Target, a DUF2815 domain-containing protein: MASNFASSKPVILKNIRLQWGDLFQAASGEINGKKTEPKFKAVGLFAPDSDAAAQAKAGLLEAATTLWGANAQNVLVNISANSKAVRNGNSKIDDSGAVRPEFKDMLFISCSNKQRPQIIAPKLLDGKYVTITEDGRGMVNGIDVTDRLGYVLKAPYRGCYVNLKVQFVAGKAFKASSGEMIPNQVYAKLEAVQFLRDGDPFGAGPTSAEGFGEEEVSQEAVDSASLF

Starting binder, a nanobody (VHH): QVQLVESGGGSVQPGGSLRLSCVVSGYTFSELNMGWFRQVPGKGLEWVSGIDWSNGDTYYADSVKGRFTISQDNAKNTVYLQMNSLKPEDTAMYYCAANVFDLLTFRIYTYWGKGTQVTVSS

Computed backbone of the complex, before any changes:
């Protein structure tokens, strides 16, 4: 029997700028006056030539190829933007017609899950993952270990850098329980988020990090992310 | 090879109307953002209007809101700019541009037309 869905292997998207996160509380939207199912959500930004883009491309194609076989590329080129997890950031235009600065010439991923993703600190403590609470406490096996970390722990926030663990899921068109026809899609299931480092505020900073060298913080966080 | 061809420019008196067209050819993309820009001699390029091809959302500069309407015809791969109640300050070279995301290469490209002149004078 042919399946209506296919998934990629889990994919780690490294060094993603977190544009939005509903990571500790599931959120609903509304369509035609009806609330949608609550989901945990993240929107992440990354450059088209980044390692994250290469991994996202591979995972997206794996899911699509598993479901649609040799026809996968034809299906993908005809999937509408609103049915794809990865989109062109230049589509994010403000009222003045300018692309919103954080999206300009970037790709973004929208990912979600009904289940709460793991929210993980950048470093292990004694060989164990440290989970992060909404108020920025570090936990190991239900024990608050924040004061043992030796660095300032922060919960992921809008503008910080993270690693995202996602699974790409291809789905054939179907009729939803609402009666709505849902088109072919490839979405991303959010599995985990690892805090890496602080990021600049959204919008125009006064050149932000432009013209300055940057610290090599991302390599340390990348090494920590390999513990996924 | 992606090509953008503008047409529909010309001369018109104040209060008149023109419709610009931009035909896009030579692409196979699922995501396309189109815009109109204009340039008055001696000034920089000014964004006029934009449309997100994938969902049909439209956007306008304050200087043209209520007078200009952007629209699309997917069957003809054409974007239109209907310009009504034209003013002398609308005189400019009008360019269309396309910003595309190629899902097969994961690359973003920007393409520009060569422009069409609009002149509004008595």
């Amino acid at each position: 029997m042919a399946s209506n869905f296919a998934s990629s292997k889990p994919v780690i998207l490294k060094n993603i700028r977190l544009q939005w996160g509903d990571l500790f509380q599931a959120a609903s939207g509304e369509i035609n006056g009806k609330k949608t199912e609550p989901k945990f959500k993240a929107v992440g930004l990354f450059a088209p030539d980044s390692d994250a883009a290469a991994q996202a491309k591979a995972g997206l194609l794996e899911a699509a190829t598993t479901l649609w076989g040799a026809n996968a590329q034809n299906v993908l080129v005809n999937i509408s933007a609103n049915s794809k997890a990865v989109r062109n950031g230049n589509s994010k235009i403000d009222d003045s017609g300018a692309v919103r600065p954080e999206f300009k010439d970037m790709l973004f991923i929208s990912c979600s899950n009904k289940q709460r993703p793991q929210i993980i600190a950048p470093k292990l403590l004694d060989g164990k993952y440290v989970t992060i609470t909404e108020d920025g406490r570090g936990m190991v096996n239900g024990i608050d270990v924040t004061d043992r970390l030796g660095y300032v722990l922060k919960a992921p926030y809008r503008g910080c850098y993270v690693n995202l663990k996602v699974q790409f899921v291809a789905g054939k068109a179907f009729k939803a329980s609402s009666g709505e026809m849902i088109p072919n899609q490839v979405y991303a299931k959010l599995e985990a988020v690892q805090f890496l480092r602080d990021g600049d505020p959204f919008g125009a900073g006064p050149t932000s990090a432009e013209g300055f060298g940057e610290e090599e913080v991302s390599q340390e966080a990348v090494d920590s992310a390999s513990l996924f | 090879q992606v090509q953008l061809v503008e047409s529909g420019g010309g001369s018109v008196q104040p209060g008149g109307s023109l419709r610009l067209s931009c035909v896009v050819s030579g692409y196979t993309f699922s995501e396309l953002n189109m815009g109109w820009f204009r340039q008055v001699p001696g000034k920089g390029l000014e964004w006029v209007s934009g449309i997100d091809w994938s969902n049909g959302d439209t956007y306008y500069a304050d200087s043209v809101k209520g007078r200009f309407t952007i629209s699309q015809d997917n069957a003809k791969n054409t974007v239109y700019l209907q310009m009504n109640s034209l003013k002398p300050e609308d005189t400019a070279m009008y360019y269309c541009a396309a910003n595309v995301f190629d899902l097969l290469t994961f690359r973003i490209y920007t393409y520009w037309g060569k422009g069409t002149q609009v002149t509004v004078s008595s």

All structures and binding outcomes here come from computation rather than measurement. Residues are numbered sequentially along each chain, not by an antibody scheme.

The site combines target helix residues, including A53, A56, K57, L76 and V77, with strand residues V86, N88 and L107. The binder's CDR3 covers this largely nonpolar surface. Beside it, CDR1 meets a more polar region around target K84 and S91, while CDR2 and the framework rest against the target loop carrying I93, S96 and G97. Each mutant is compared with its parent, the best design so far, beginning with the starting nanobody.

## F101Q

F101Q, in CDR3, is expected to reduce affinity sharply. The parent's phenylalanine lies against target V86, N88 and L107, whereas the mutant cannot be placed reliably on the target. Glutamine is flexible and polar, and probably makes a poor cover for the valine and leucine of these strands. F101 stays.

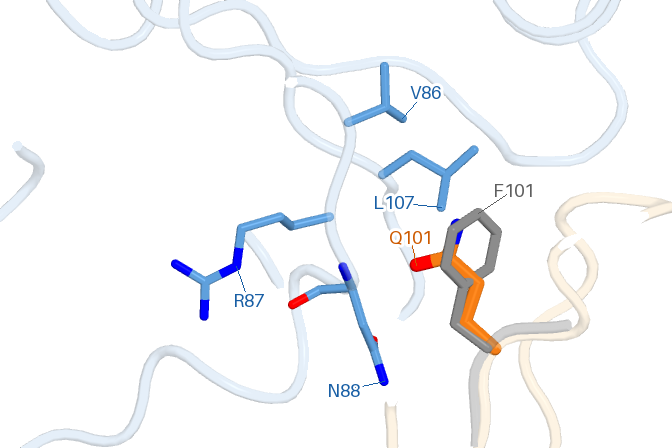
F101Q beside target V86, R87, N88 and L107, with the old side chain in gray, the new one in orange and target residues in blue. The close-ups each come from a single predicted structure, whose polar contacts are dashed; some don't hold up in repeat predictions, and the text doesn't count them.

## E31L and D52N

Pairing E31L in CDR1 with D52N in CDR2 greatly reduces predicted binding. Binder E31 forms a salt bridge with target K84 and a hydrogen bond to the backbone of target N88, while binder D52 only grazes target S91. Leucine can make neither polar interaction, a plausible cause, but the mutant has no dependable structure and the two effects cannot be separated.

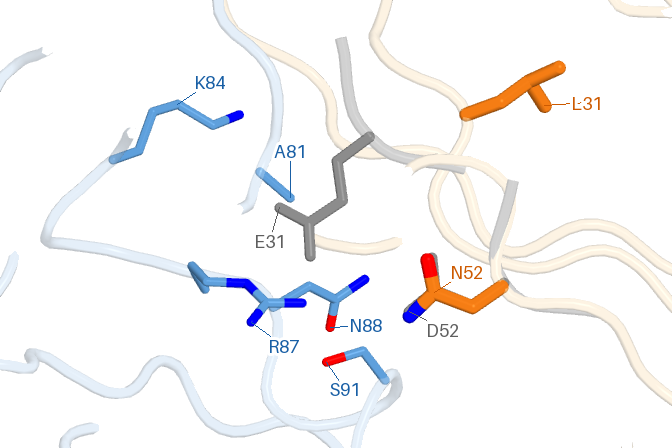
E31L and D52N overlaid on the parent's pose, near target K84, N88 and S91.

## T105Q and F106D

The CDR3 mutant carrying T105Q and F106D underperforms badly in silico. Binder T105 hardly meets the target, but F106 sits between target helix residues A53, A56 and K57 and strand residues V86 and L107. No convincing complex emerges, probably because aspartate brings a charge into this mostly hydrophobic pocket, though T105Q may contribute.

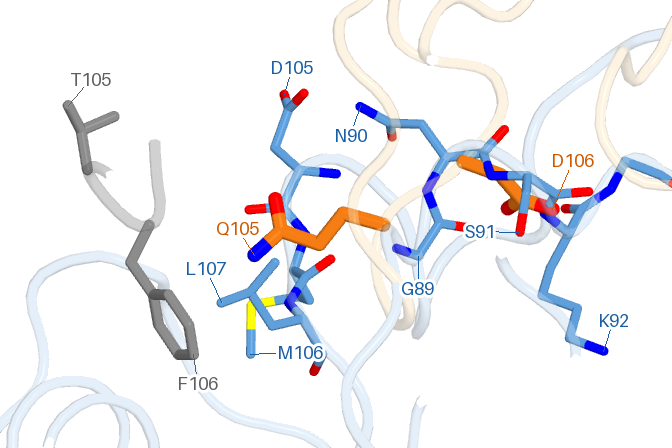
T105Q and F106D superimposed on the parent's pose, with target N90, S91, I93, D105 and L107 among the residues shown.

## N99Q

Predicted binding is much reduced by N99Q alone. In the parent, this CDR3 asparagine hydrogen-bonds to target N88 and N90. Glutamine keeps the amide and adds just a methylene, yet the binding mode becomes uncertain. This suggests that the hydrogen bonds depend on the exact reach of the side chain.

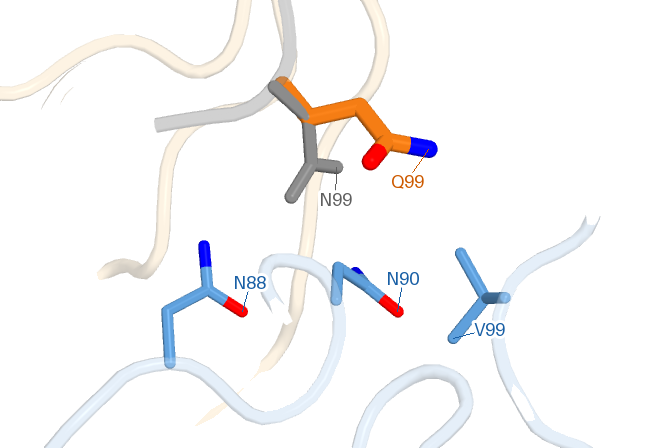
N99Q laid over the parent's pose, beside target N88, N90 and V99.

## E31Y and F101S

Together, E31Y and F101S are expected to reduce affinity severely. Tyrosine removes the charge that pairs with target K84, and serine is too small to replace a ring over target V86 and L107. The mutant has no reliable pose. The result resembles that of F101Q, so it says little about tyrosine at binder position 31.

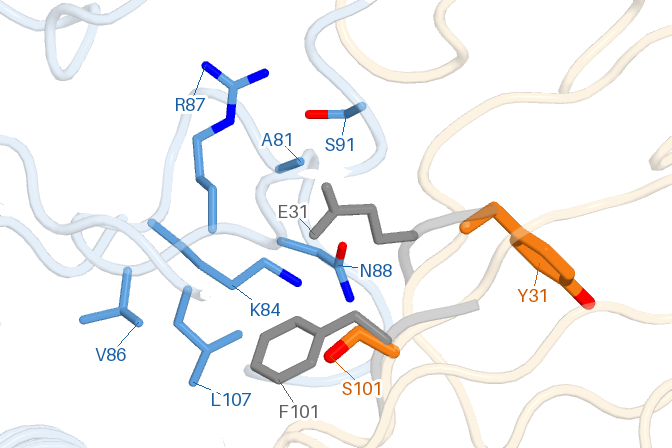
E31Y and F101S with target K84, V86, N88 and L107.

## E31D and N33F

With E31D and N33F, both in CDR1, predicted binding is essentially unchanged. The shorter aspartate keeps the hydrogen bond to the target N88 backbone and still touches target K84, but loses the salt bridge. Binder position 33 trades contact with target S91 for target I93. Either the salt bridge is dispensable or the new packing offsets its loss. Neither mutation is carried forward.

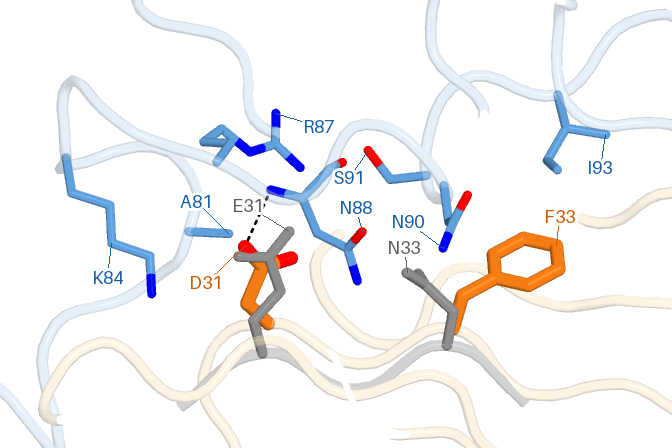
E31D and N33F near target K84, N88, S91 and I93.

## N99E and F101L

Combining N99E with F101L gives a mutant that underperforms by a wide margin in silico. Glutamate puts a longer, charged group where the amide meets target N88 and N90, and leucine offers the target strands less surface than phenylalanine. Either could explain why no trustworthy complex is modelled.

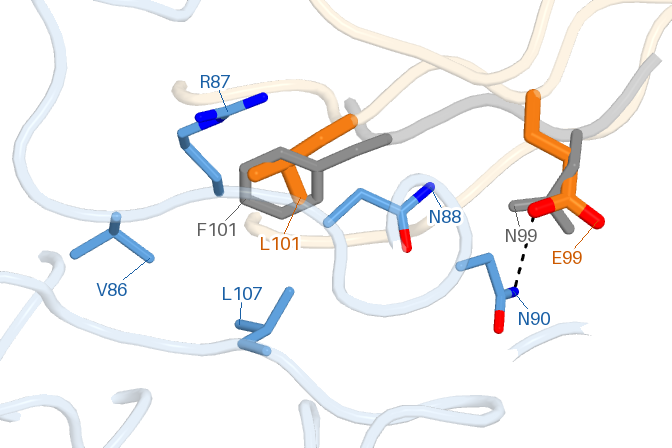
N99E and F101L with target V86, N88, N90 and L107.

## N33F and F101S

N33F with F101S strongly reduces predicted binding and leaves the binder without a well-defined placement. N33F was tolerated alongside E31D, so suspicion falls mainly on the loss of the binder's F101 ring from target V86, N88 and L107.

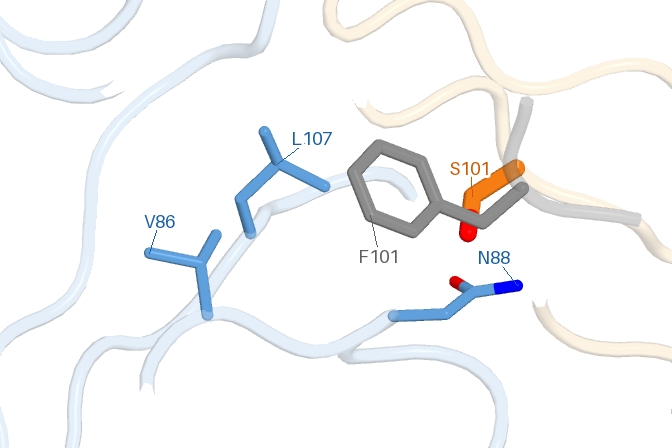
F101S overlaid on the parent's pose, next to target V86, N88 and L107.

## N99R and V100I

A large reduction in affinity is expected from N99R with V100I. Binder V100 only brushes target N88, whereas N99 hydrogen-bonds to target N88 and N90. Arginine is probably too long for that arrangement, as glutamine appears to be. With no credible pose to inspect, an effect of the isoleucine on the loop cannot be excluded.

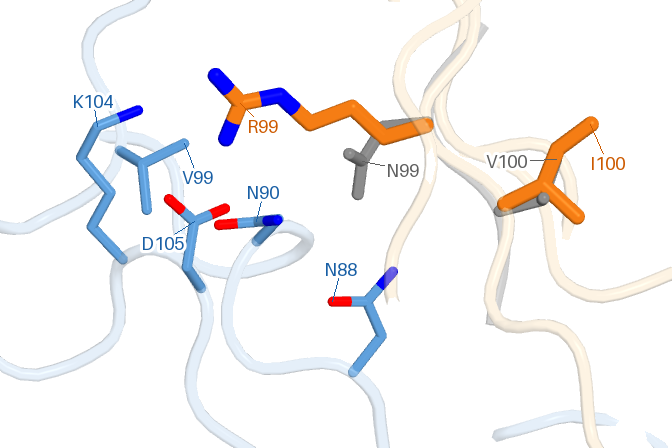
N99R and V100I placed on the parent's pose, near target N88, N90 and D105.

## N33L and L103M

The mutant with N33L in CDR1 and L103M in CDR3 far outperforms the parent in silico. Binder L33 retains contact with target S91 and adds target N90. Binder M103 stays against target K84 but reaches target L60 in place of L76, and the backbone hydrogen bond from binder L104 to target K57 disappears. Better nonpolar packing at either position could account for the gain. Both mutations pass into the new parent.

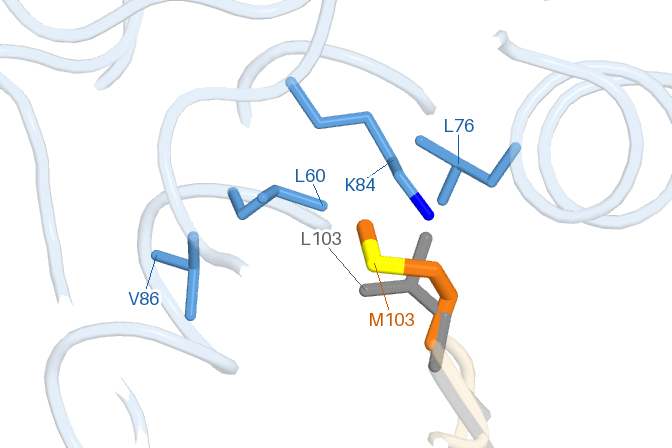
L103M among target L60, L76, K84 and V86.

## T110P

T110P, near the end of CDR3, reduces predicted binding. Threonine has no persistent target contact. Proline touches the target's terminal F228, as binder A97 and N99 now do, and N99 gains a hydrogen bond to the target L227 backbone. These added contacts do not explain the decline; proline may constrain the base of the loop unfavorably. T110 is retained.

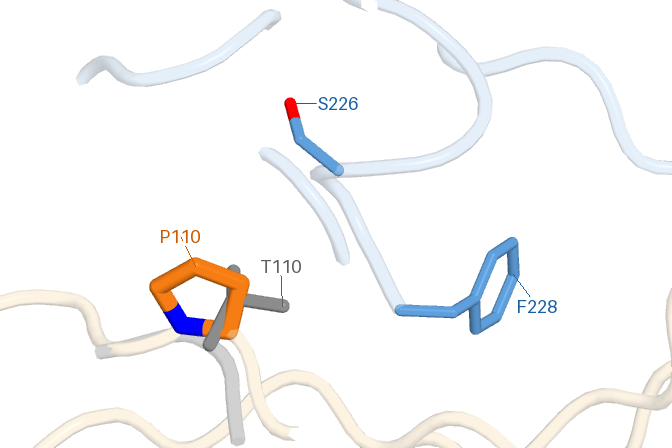
T110P beside target S226 and F228.

## F101L and I108V

F101L and I108V, both in CDR3, are expected to reduce affinity greatly. Binder L101 no longer reaches target V86, and V108 gives up the isoleucine's packing against target P48, D105 and L107. The binder shifts, gaining a salt bridge from its D52 to target R87 but losing contacts with target L60 and L76. Both replacements are hydrophobic, which suggests that size and shape also matter here.

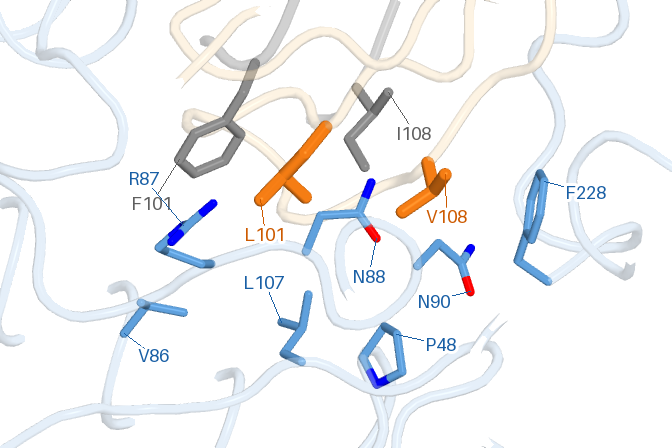
F101L and I108V with target P48, V86, R87, N88 and L107.

## L104R

Predicted binding improves with L104R. The parent's CDR3 leucine lies along target helix residues Q73, L76 and V77. Arginine keeps only V77, but the backbone hydrogen bond to target K57 returns, and binder M103 exchanges target L60 for V77. Because that bond involves the backbone, the benefit may come from how the loop settles more than from the new charge. R104 joins the parent.

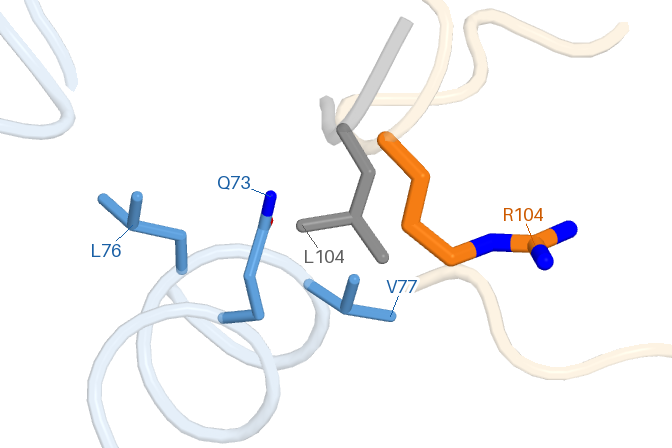
L104R against target Q73, L76 and V77.

## E31T and F106Q

In silico, the mutant with E31T and F106Q underperforms heavily. In this parent, binder E31 forms salt bridges with target K84 and R87, and the pocket around binder F106 includes target L60. Threonine removes the charge and glutamine removes the ring. Either loss, or both, could be why no stable placement is predicted.

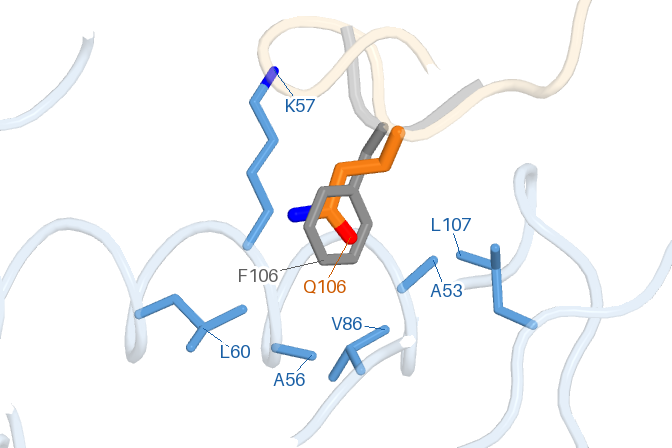
F106Q superimposed on the parent's pose, among target A53, A56, K57, L60, V86 and L107.

## E31L and I108Y

E31L combined with I108Y leaves predicted binding far lower and the pose unresolved. Leucine cannot pair with target K84 or R87, and tyrosine may be too bulky for the isoleucine's place between target P48 and L107. The share due to each is unknown.

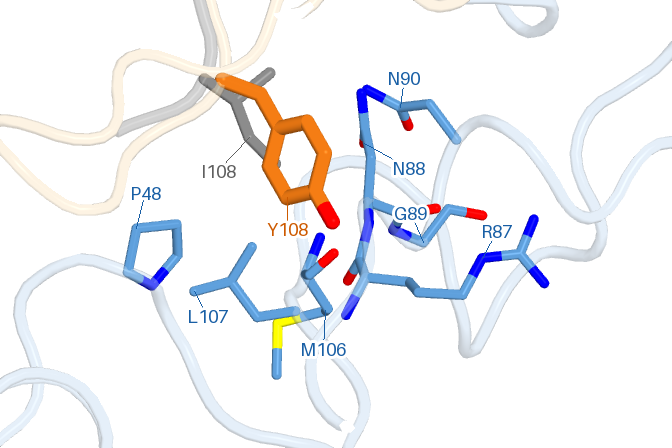
I108Y laid over the parent's pose, near target P48, N88 and L107.

## M103L and F106Y

M103L, a return to the starting residue, together with F106Y is expected to enhance affinity. Tyrosine keeps the phenylalanine's contacts except target L60, while binder L103 holds target V77 and releases L76. The pose shifts: binder F29 meets target Q73 and V77, and binder N55 hydrogen-bonds to target N82. In exchange, binder S30 loses target N78 and I79, and binder Y59 loses target G97. The gain may reflect this reseating and cannot be assigned to one mutation. Both are kept.

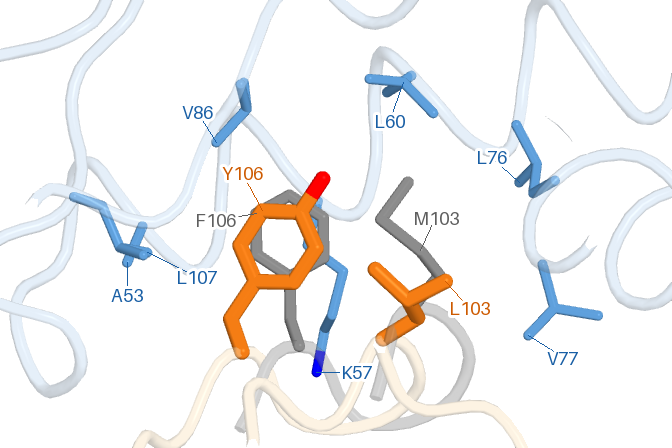
M103L and F106Y with target A53, K57, L60, L76, V77 and L107.

## Y106W

Y106W underperforms the parent in silico. Tryptophan occupies the same pocket and regains target L60, and binder I108 moves from target L107 to target D105. However, binder E31 loses target A81, and the hydrogen bond from binder N55 to target N82 breaks. The larger ring seems to fit at a cost to the surrounding interface, and Y106 stays.

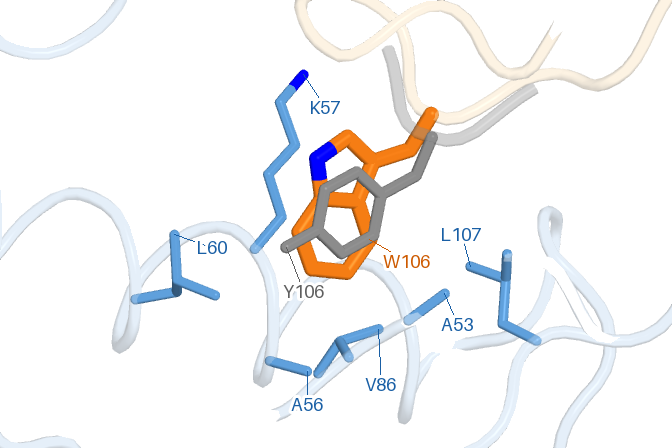
Y106W among target A53, A56, K57, L60, V86 and L107.

## The resulting design and what the target favors

The best design carries N33L, L104R and F106Y, with position 103 back at leucine. It far outperforms the starting nanobody in silico, and its interface is modelled with confidence.

Final sequence: QVQLVESGGGSVQPGGSLRLSCVVSGYTFSELLMGWFRQVPGKGLEWVSGIDWSNGDTYYADSVKGRFTISQDNAKNTVYLQMNSLKPEDTAMYYCAANVFDLRTYRIYTYWGKGTQVTVSS

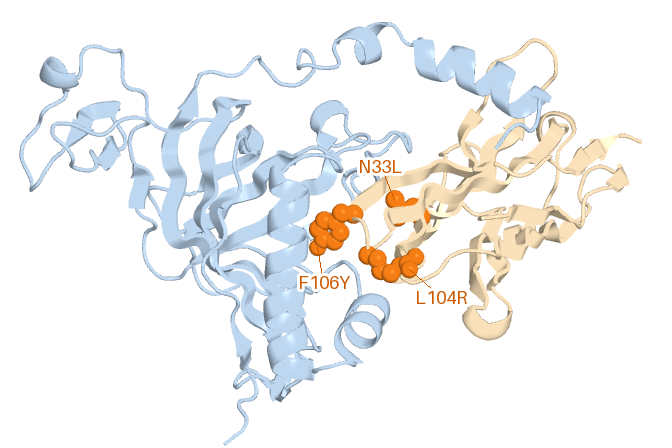
The whole final complex, with the target in pale blue, the binder in pale orange and the side chains changed by N33L, L104R and F106Y as orange spheres.

The predictions favor a binder anchored by CDR3. The clearest preferences, each backed by a single mutation, are phenylalanine at 101 over the target strands at N88 and L107, and the short amide of asparagine at 99 for target N88 and N90. Binder position 106 suits a single aromatic ring, tyrosine in the best design, between the target's A53 helix and its V86 and L107. Isoleucine appears to fit at 108 beside target P48, although it was changed only in double mutants.

Around this core, the predictions favor arginine over leucine at binder 104 and accommodate leucine or methionine at 103. Leucine at 33 accompanies the largest gain but was never tested alone. An acidic residue at 31, facing target K84, is the cautious choice, since every mutant lacking one fares poorly, though always with a second mutation present.

The changes to avoid in the binder are longer side chains at 99, smaller or polar ones at 101, tryptophan and probably nonaromatic polar residues at 106, and proline at 110.